User: A tyrosine, with its broad ring and polar tip, stands out on a mostly helical patch of bacterial 6-carboxy-5,6,7,8-tetrahydropterin synthase. What does a 65-residue minibinder need to suit this surface?

The target sequence is: MYEITTEVQFSAAHRLKNYSGPCENLHGHNWLVKATVRCSNLDISGIGIDFKVLKKHLREIVSNFDHKDLNAVLDPYNLNPSSENIAHFIFDCLKENLSGWDGTVARVEVFETPGNSAAYYE

The starting binder is: QKKRPYGRYEDYKEEMLRAAEAGDERELDKLIKEYFRKLGFKDSKVFFRMLRRPIRERLRERKKQ

Co-folded model of the target and the binder:
Amino acid sequence: MYEITTEVQFSAAHRLKNYSGPCENLHGHNWLVKATVRCSNLDISGIGIDFKVLKKHLREIVSNFDHKDLNAVLDPYNLNPSSENIAHFIFDCLKENLSGWDGTVARVEVFETPGNSAAYYE
Amino acid sequence: QKKRPYGRYEDYKEEMLRAAEAGDERELDKLIKEYFRKLGFKDSKVFFRMLRRPIRERLRERKKQ
């Protein structure tokens, strides 16, 4: 098995509903997203998935988060914009985008701030 | 007349469900795209599908009652 990882960043604001503390007010972060996919098969060039292809899918997903209020972005999906929910949502979106590829999405890790992350994996 | 359906998801949700219930797929797609435009979303097929699919699944579950 091989794992392939790429990352992208976006800037967005959020507030945590039903939370007592400073995070209940709208505030902004520079978010980092790391996505890991897994495969058994390599092509003739020894590649499981092109980094540019993987990054393009990940960028497509986060482009609708960028410069947005994540509460508004995630409202139709009924998700409080915690790092955990953002990681899971991005995982599901990436899984949809890669459904024609013979590998799998392994893990999405979302850093709200440097050194502080949540991940969803299967 | 009607409350404006644009702005927040609550303003669009019932019209989307009605369009889906009537089998009016063009109206459903138009409403989702208009809502996305109000949010400043870029055209994203995955965000569209992730919203559209649950609306259709919810409607199928209601009709099976």

Expert: Replacements in the binder can show that, with each design built on and compared with the best one so far, the template. All structures and effects on binding here are computed estimates, and none has been checked by experiment.

User: What does Pro54Val do?

Expert: The predicted effect is positive, and this design becomes the template. The starting binder cannot be placed reliably on the target, whereas Val54, in the binder's third helix, now rests against that tyrosine, Tyr77. Proline disrupts helical hydrogen bonding, so valine may help through both a more regular helix and a nonpolar contact.

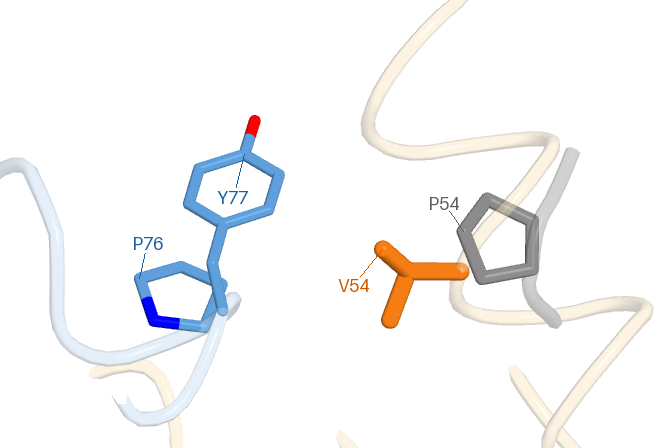
Pro54Val is shown with target Pro76 and Tyr77, with the old side chain in gray, the new one in orange and target residues in blue. Throughout, dashed lines are the polar contacts of just the one model drawn; the text counts only contacts that most of the models share.

User: What about Asp43Asn?

Expert: It is favored by the calculation and carried forward. In the binder's loop, Asp43 only grazes target Glu60. Asn43 settles against Glu60 and forms a hydrogen bond to target Ser63 and a backbone hydrogen bond with Asn64. A neutral amide probably sits more easily beside glutamate than another negative charge does. Elsewhere, binder Phe47 gains target Cys93, while binder Phe41 and Met50 leave Lys68 and Tyr77, respectively.

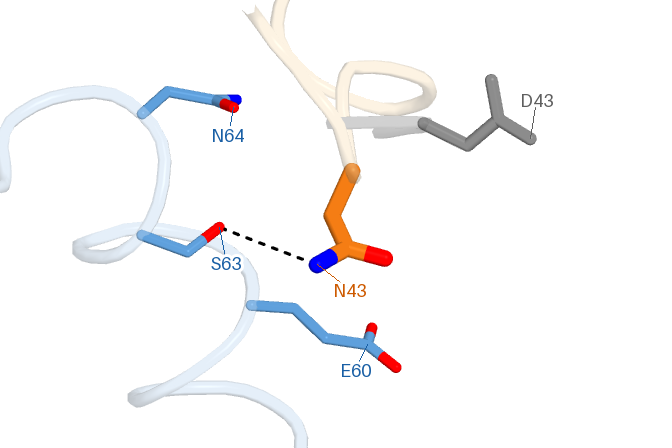
Asp43Asn appears with target Glu60, Ser63 and Asn64.

User: How does Leu51Trp fare?

Expert: It is predicted to be very harmful. Leu51, in the third helix, lies against target Pro76 and Tyr77, and with tryptophan the binder has no dependable placement. The double ring is probably too bulky for that space, so leucine stays.

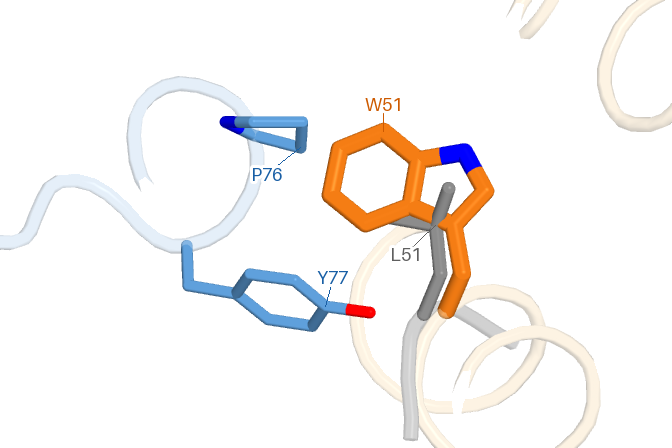
Leu51Trp is drawn with target Pro76 and Tyr77.

User: And Leu39Asn together with Asn43Tyr?

Expert: This design is predicted to bind much more weakly and is dropped. Position 39, in the second helix, skims target Lys68 either way, but Tyr43 loses the asparagine's contacts with target Glu60, Ser63 and Asn64. Other contacts shift too, with binder Tyr9 leaving target Asp75. The lost hydrogen bonds are a plausible cause, though the two replacements cannot be separated.

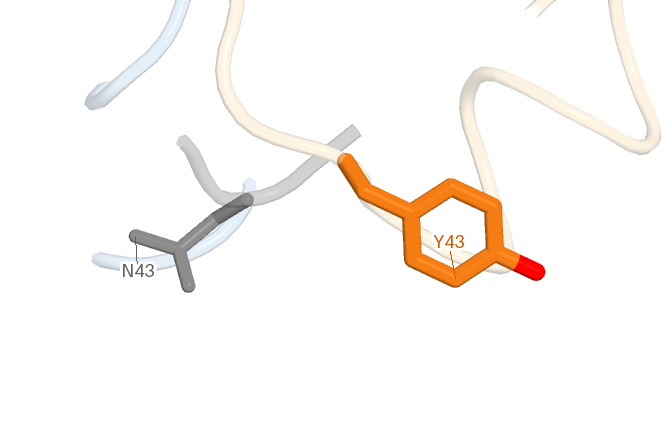
Asn43Tyr is shown with the old binder superimposed on the new pose.

User: What happens with Asp11Glu and Met50Arg?

Expert: The pair is predicted to be beneficial, and both enter the template. Position 11, in the first helix, has no lasting contact before or after. In the third helix, Met50 touches target Cys93, while Arg50 keeps that contact, reaches Phe89 and forms a salt bridge with Asp92. Arginine's long stem and charged tip suit a nonpolar patch edged with acid, making it the likelier contributor, although it is not tried alone.

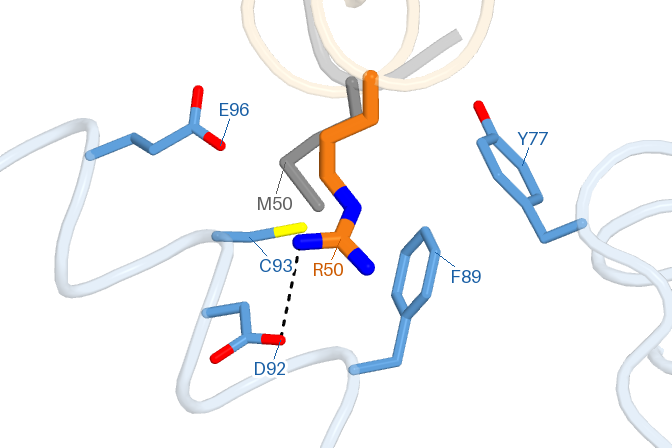
Met50Arg appears with target Tyr77, Phe89, Asp92, Cys93 and Glu96.

User: What does Lys42Glu do?

Expert: The predicted effect is negative, so Lys42 remains. Either loop residue only brushes target Asn64, and binder Arg50 even gains a salt bridge to target Glu96. The contacts do not explain the loss, though added negative charge may be unwelcome near this acidic surface.

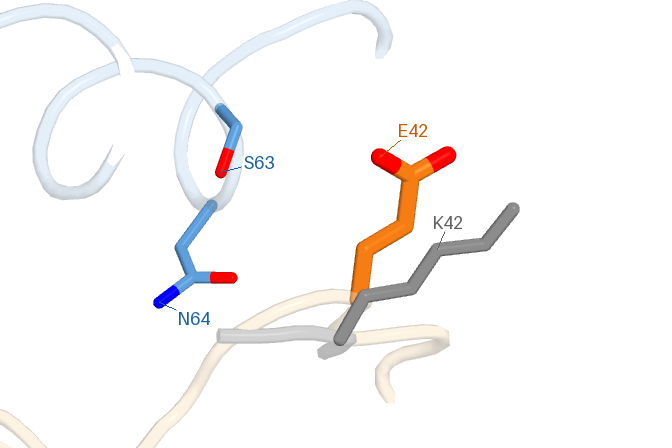
Lys42Glu is drawn with target Ser63 and Asn64.

User: How about Gly40Phe?

Expert: The calculation disfavors it, and the template keeps glycine. Both residues make only glancing contact with target Lys68, and binder Arg50 again picks up target Glu96. Perhaps the loop needs a backbone shape that glycine adopts more easily, since the contacts themselves offer no reason.

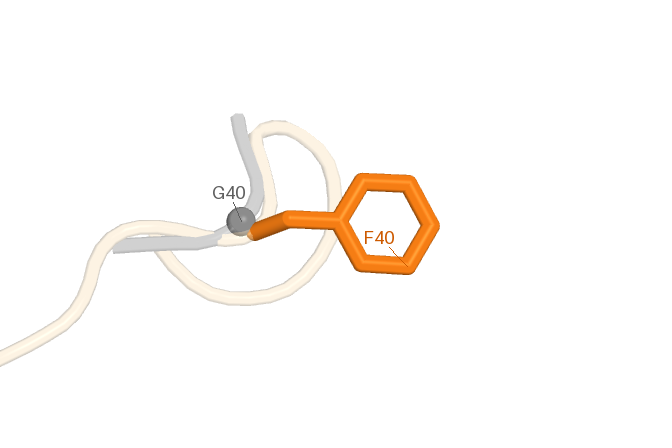
Gly40Phe is seen in close-up.

User: What comes of Lys38Arg with Phe41Met?

Expert: This design is predicted to bind more tightly and becomes the template. Position 38, in the second helix, has no regular target partner either way. In the loop, Met41 lies against target Asn64 and Val73, as phenylalanine does. The gains are elsewhere: binder Leu39 and Phe47 both reach Val73, and binder Arg50 bridges to target Glu96. Flexible methionine may let its neighbors settle closer, but the credit belongs to the pair.

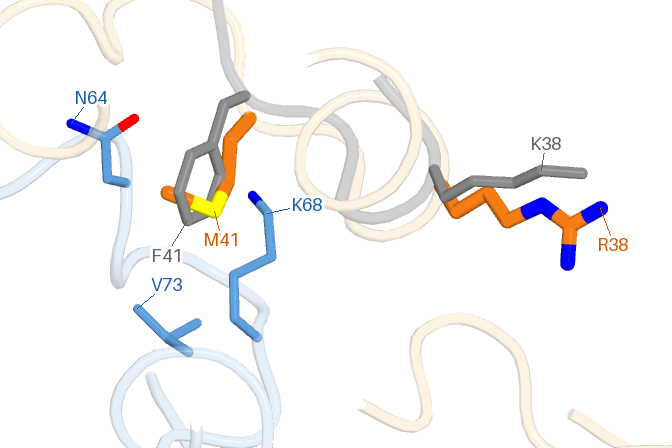
Phe41Met and Lys38Arg appear with target Asn64, Lys68 and Val73.

User: And Glu34Arg?

Expert: It is predicted to be neutral, leaving the template unchanged. Neither side chain at this second-helix position engages the target consistently, which probably explains why reversing the charge matters so little.

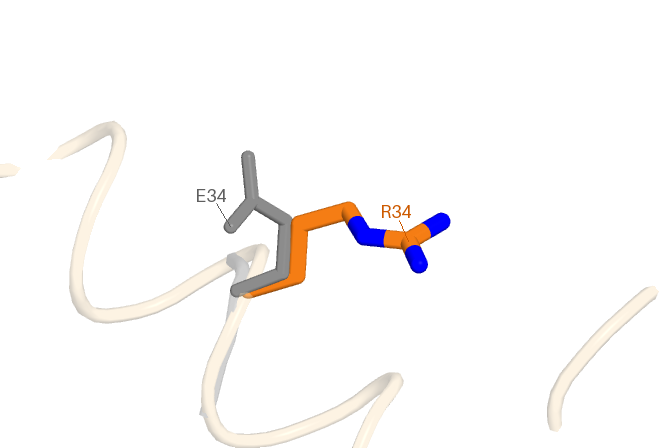
Glu34Arg is shown at close range.

User: What about Phe36Ile?

Expert: The predicted effect is strongly negative, so Phe36 stays. This second-helix residue only grazes target Tyr77, yet with isoleucine the binder's position becomes uncertain. So slight a contact cannot readily explain that. The ring may instead support the binder's own fold in a way that a smaller, branched side chain cannot.

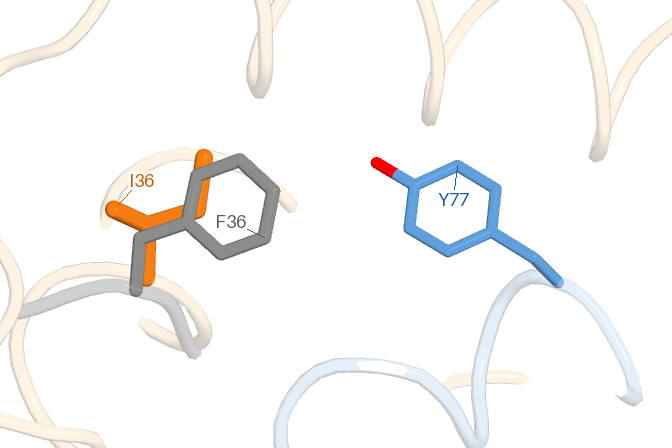
Phe36Ile is drawn with target Tyr77.

User: How does Asn43Thr fare?

Expert: It is predicted to be deleterious and is not kept. The template's Asn43 rests on target Glu60 and has a backbone hydrogen bond with Asn64, and threonine maintains neither. Being small and polar is apparently insufficient, which suggests that asparagine's shape and reach matter.

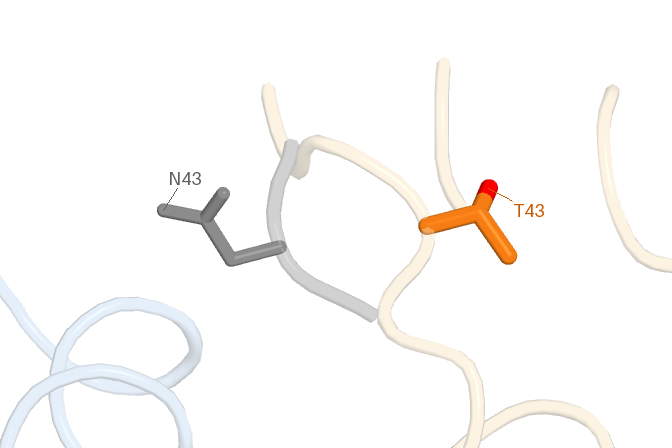
Asn43Thr is shown with the old binder overlaid on the new pose.

User: What does Val46Ala do?

Expert: The design is predicted to bind more weakly, so valine remains. From the third helix, Val46 touches target Cys93 and Glu96, whereas alanine reaches only Cys93. Binder Arg50 trades its Glu96 salt bridge for a hydrogen bond to the backbone of target Phe89, and binder Leu39 leaves target Val73. Valine's extra bulk probably helps seat this helix.

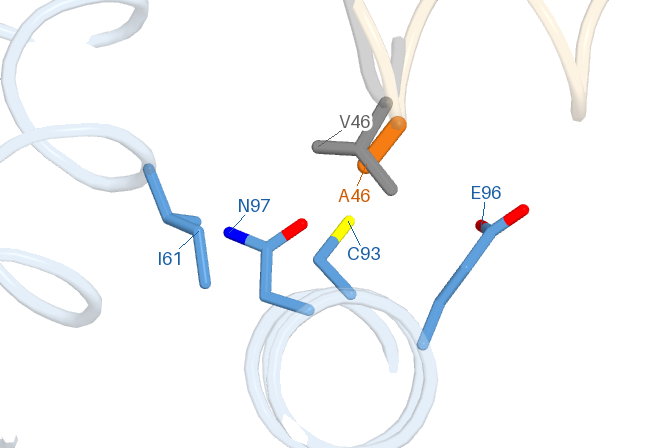
Val46Ala appears with target Ile61, Cys93, Glu96 and Asn97.

User: And Glu10Ala?

Expert: It is predicted to be harmless but brings no gain, and is not adopted. Glu10, in the first helix, sits near the similarly charged target Asp75. Alanine removes that pairing, while binder Asn43 slips off target Glu60. The repulsion may be weak, or its relief may be offset by the lost contact.

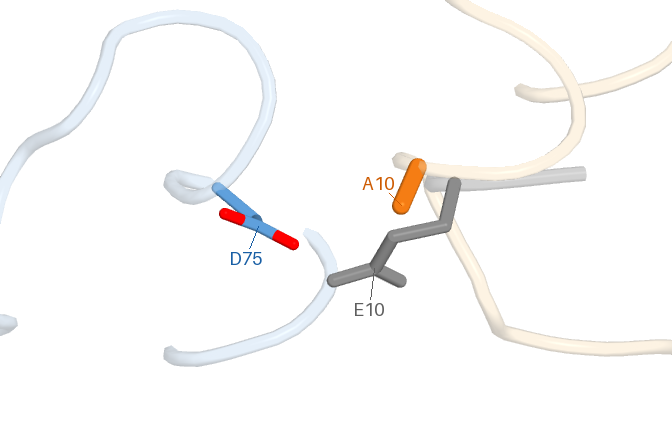
Glu10Ala is drawn with target Asp75.

User: What happens with Phe48Asn?

Expert: The predicted effect is neutral, and the template stands. Either residue at this third-helix position just skims target Tyr77. Binder Phe36 gains contact with target Pro76 and Tyr77, while binder Asn43 loses its packing against Glu60. The ring at position 48 appears dispensable here.

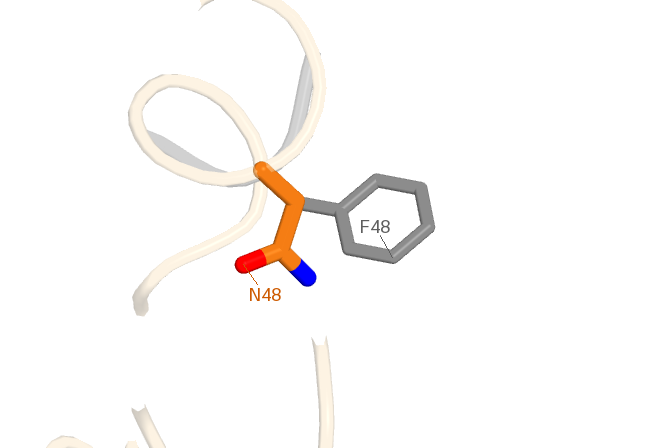
Phe48Asn is seen in close-up.

User: How about Phe36Met with Phe48Ala?

Expert: The calculation strongly disfavors the pair, and neither is kept. Both positions lose their faint contact with target Tyr77. Binder Arg50 and Val54 pick up packing against that ring, a contact Val54 lacks in the current template. However, binder Tyr35 loses its hydrogen bond to the backbone of target Ala72, and binder Leu39 leaves Ala72 and Val73. Removing both rings may unseat the second helix. The single replacements cast more suspicion on position 36, without isolating it here.

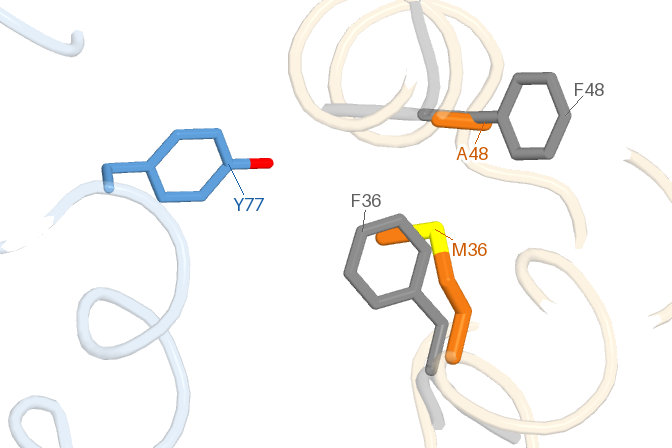
Phe36Met and Phe48Ala appear with target Tyr77.

User: What comes of Arg49Gly with Arg53Glu?

Expert: They are predicted to be highly deleterious, so both arginines stay. Each reaches from the third helix to form a salt bridge with target Glu96, and both bridges vanish. Binder Asn43 also loses target Glu60 and Asn64, and binder Phe47 loses Ile61, despite new contacts from binder Phe36 and Ser44. Lost charge pairing is a likely cause, and glycine may also loosen the helix, but each replacement's share is unknown.

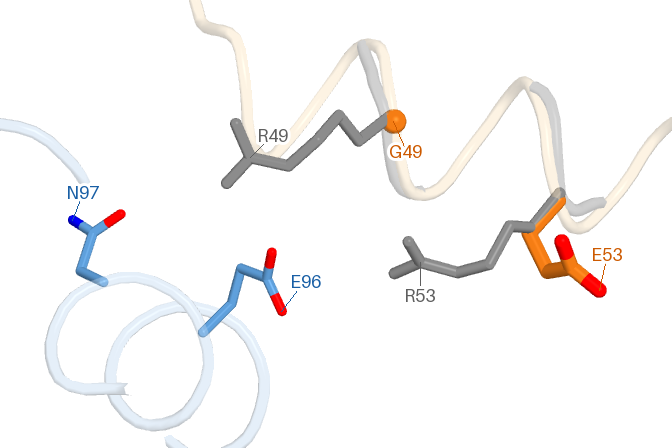
Arg49Gly and Arg53Glu are drawn with target Glu96 and Asn97.

User: What about Phe36Met with Arg58Glu?

Expert: This design is predicted to bind far more weakly and is set aside. Met36 loses the light touch on target Tyr77. In the third helix, Arg58 donates a hydrogen bond to the backbone of target Pro76, which a glutamate side chain cannot do. Binder Leu39 and Asn43 also lose contacts, though binder Gly40, Arg50 and Val54 gain some. Either replacement could be responsible, or both.

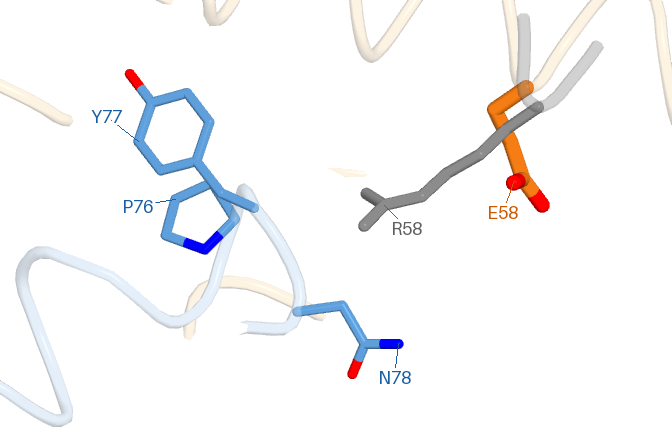
Arg58Glu appears with target Pro76, Tyr77 and Asn78.

User: How does Asn43Arg fare?

Expert: It is predicted to be harmful, so asparagine stays. A positive charge might seem suited to target Glu60, but Arg43 holds neither that residue nor Asn64, and binder Leu39 leaves target Val73. Along with the aspartate, tyrosine and threonine designs, this suggests that the spot suits a compact, neutral amide.

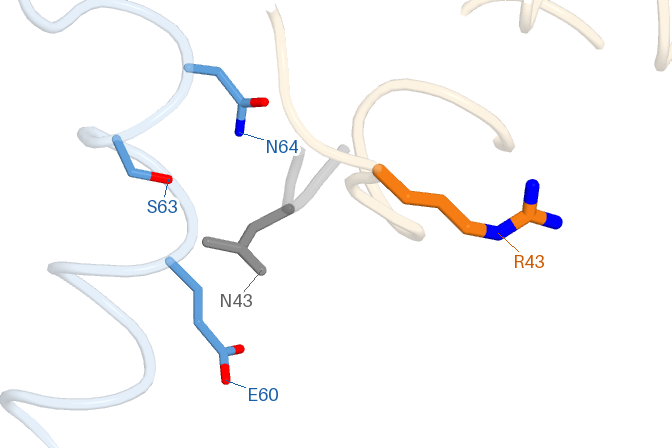
Asn43Arg is drawn with target Glu60, Ser63 and Asn64.

User: Which design is best overall?

Expert: It is the template carrying Pro54Val, Asp43Asn, Asp11Glu, Met50Arg, Lys38Arg and Phe41Met. The calculation favors it over the start by a wide margin and models its interface with confidence.

Its sequence is: QKKRPYGRYEEYKEEMLRAAEAGDERELDKLIKEYFRRLGMKNSKVFFRRLRRVIRERLRERKKQ

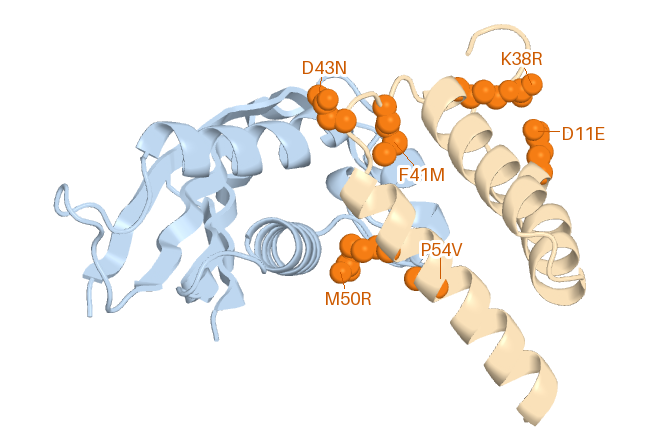
The whole final complex has the target in pale blue and the binder in pale orange, with side chains that differ from the start as orange spheres.

User: What does this target want from a binder?

Expert: The predictions favor a nonpolar center. Binder Phe47 lays an aromatic ring against target Ile61, Asn64, Phe65, Val73 and Phe89, while binder Leu39 and Met41 cover Val73. Medium-sized side chains suit binder positions 46, against target Cys93 and Glu96, and 51, against Pro76 and Tyr77. Valine is favored over proline at binder position 54, perhaps for the helix's sake, since its Tyr77 contact does not persist.

Around that center, they favor binder arginines at 49, 50 and 53 facing target Glu96, with Arg50 also reaching Asp92, and an asparagine at 43 beside target Glu60 and Asn64. Binder Tyr9 and Tyr35 rest on target Pro76, while Tyr35 and Arg58 supply hydrogen bonds to the target's backbone.

In the binder, the predictions argue against tryptophan at 51, alanine at 46, glutamate at 42, removing the interface arginines or replacing Asn43. They also favor keeping Phe36 and Gly40, which make little contact with the target but may hold the binder in shape.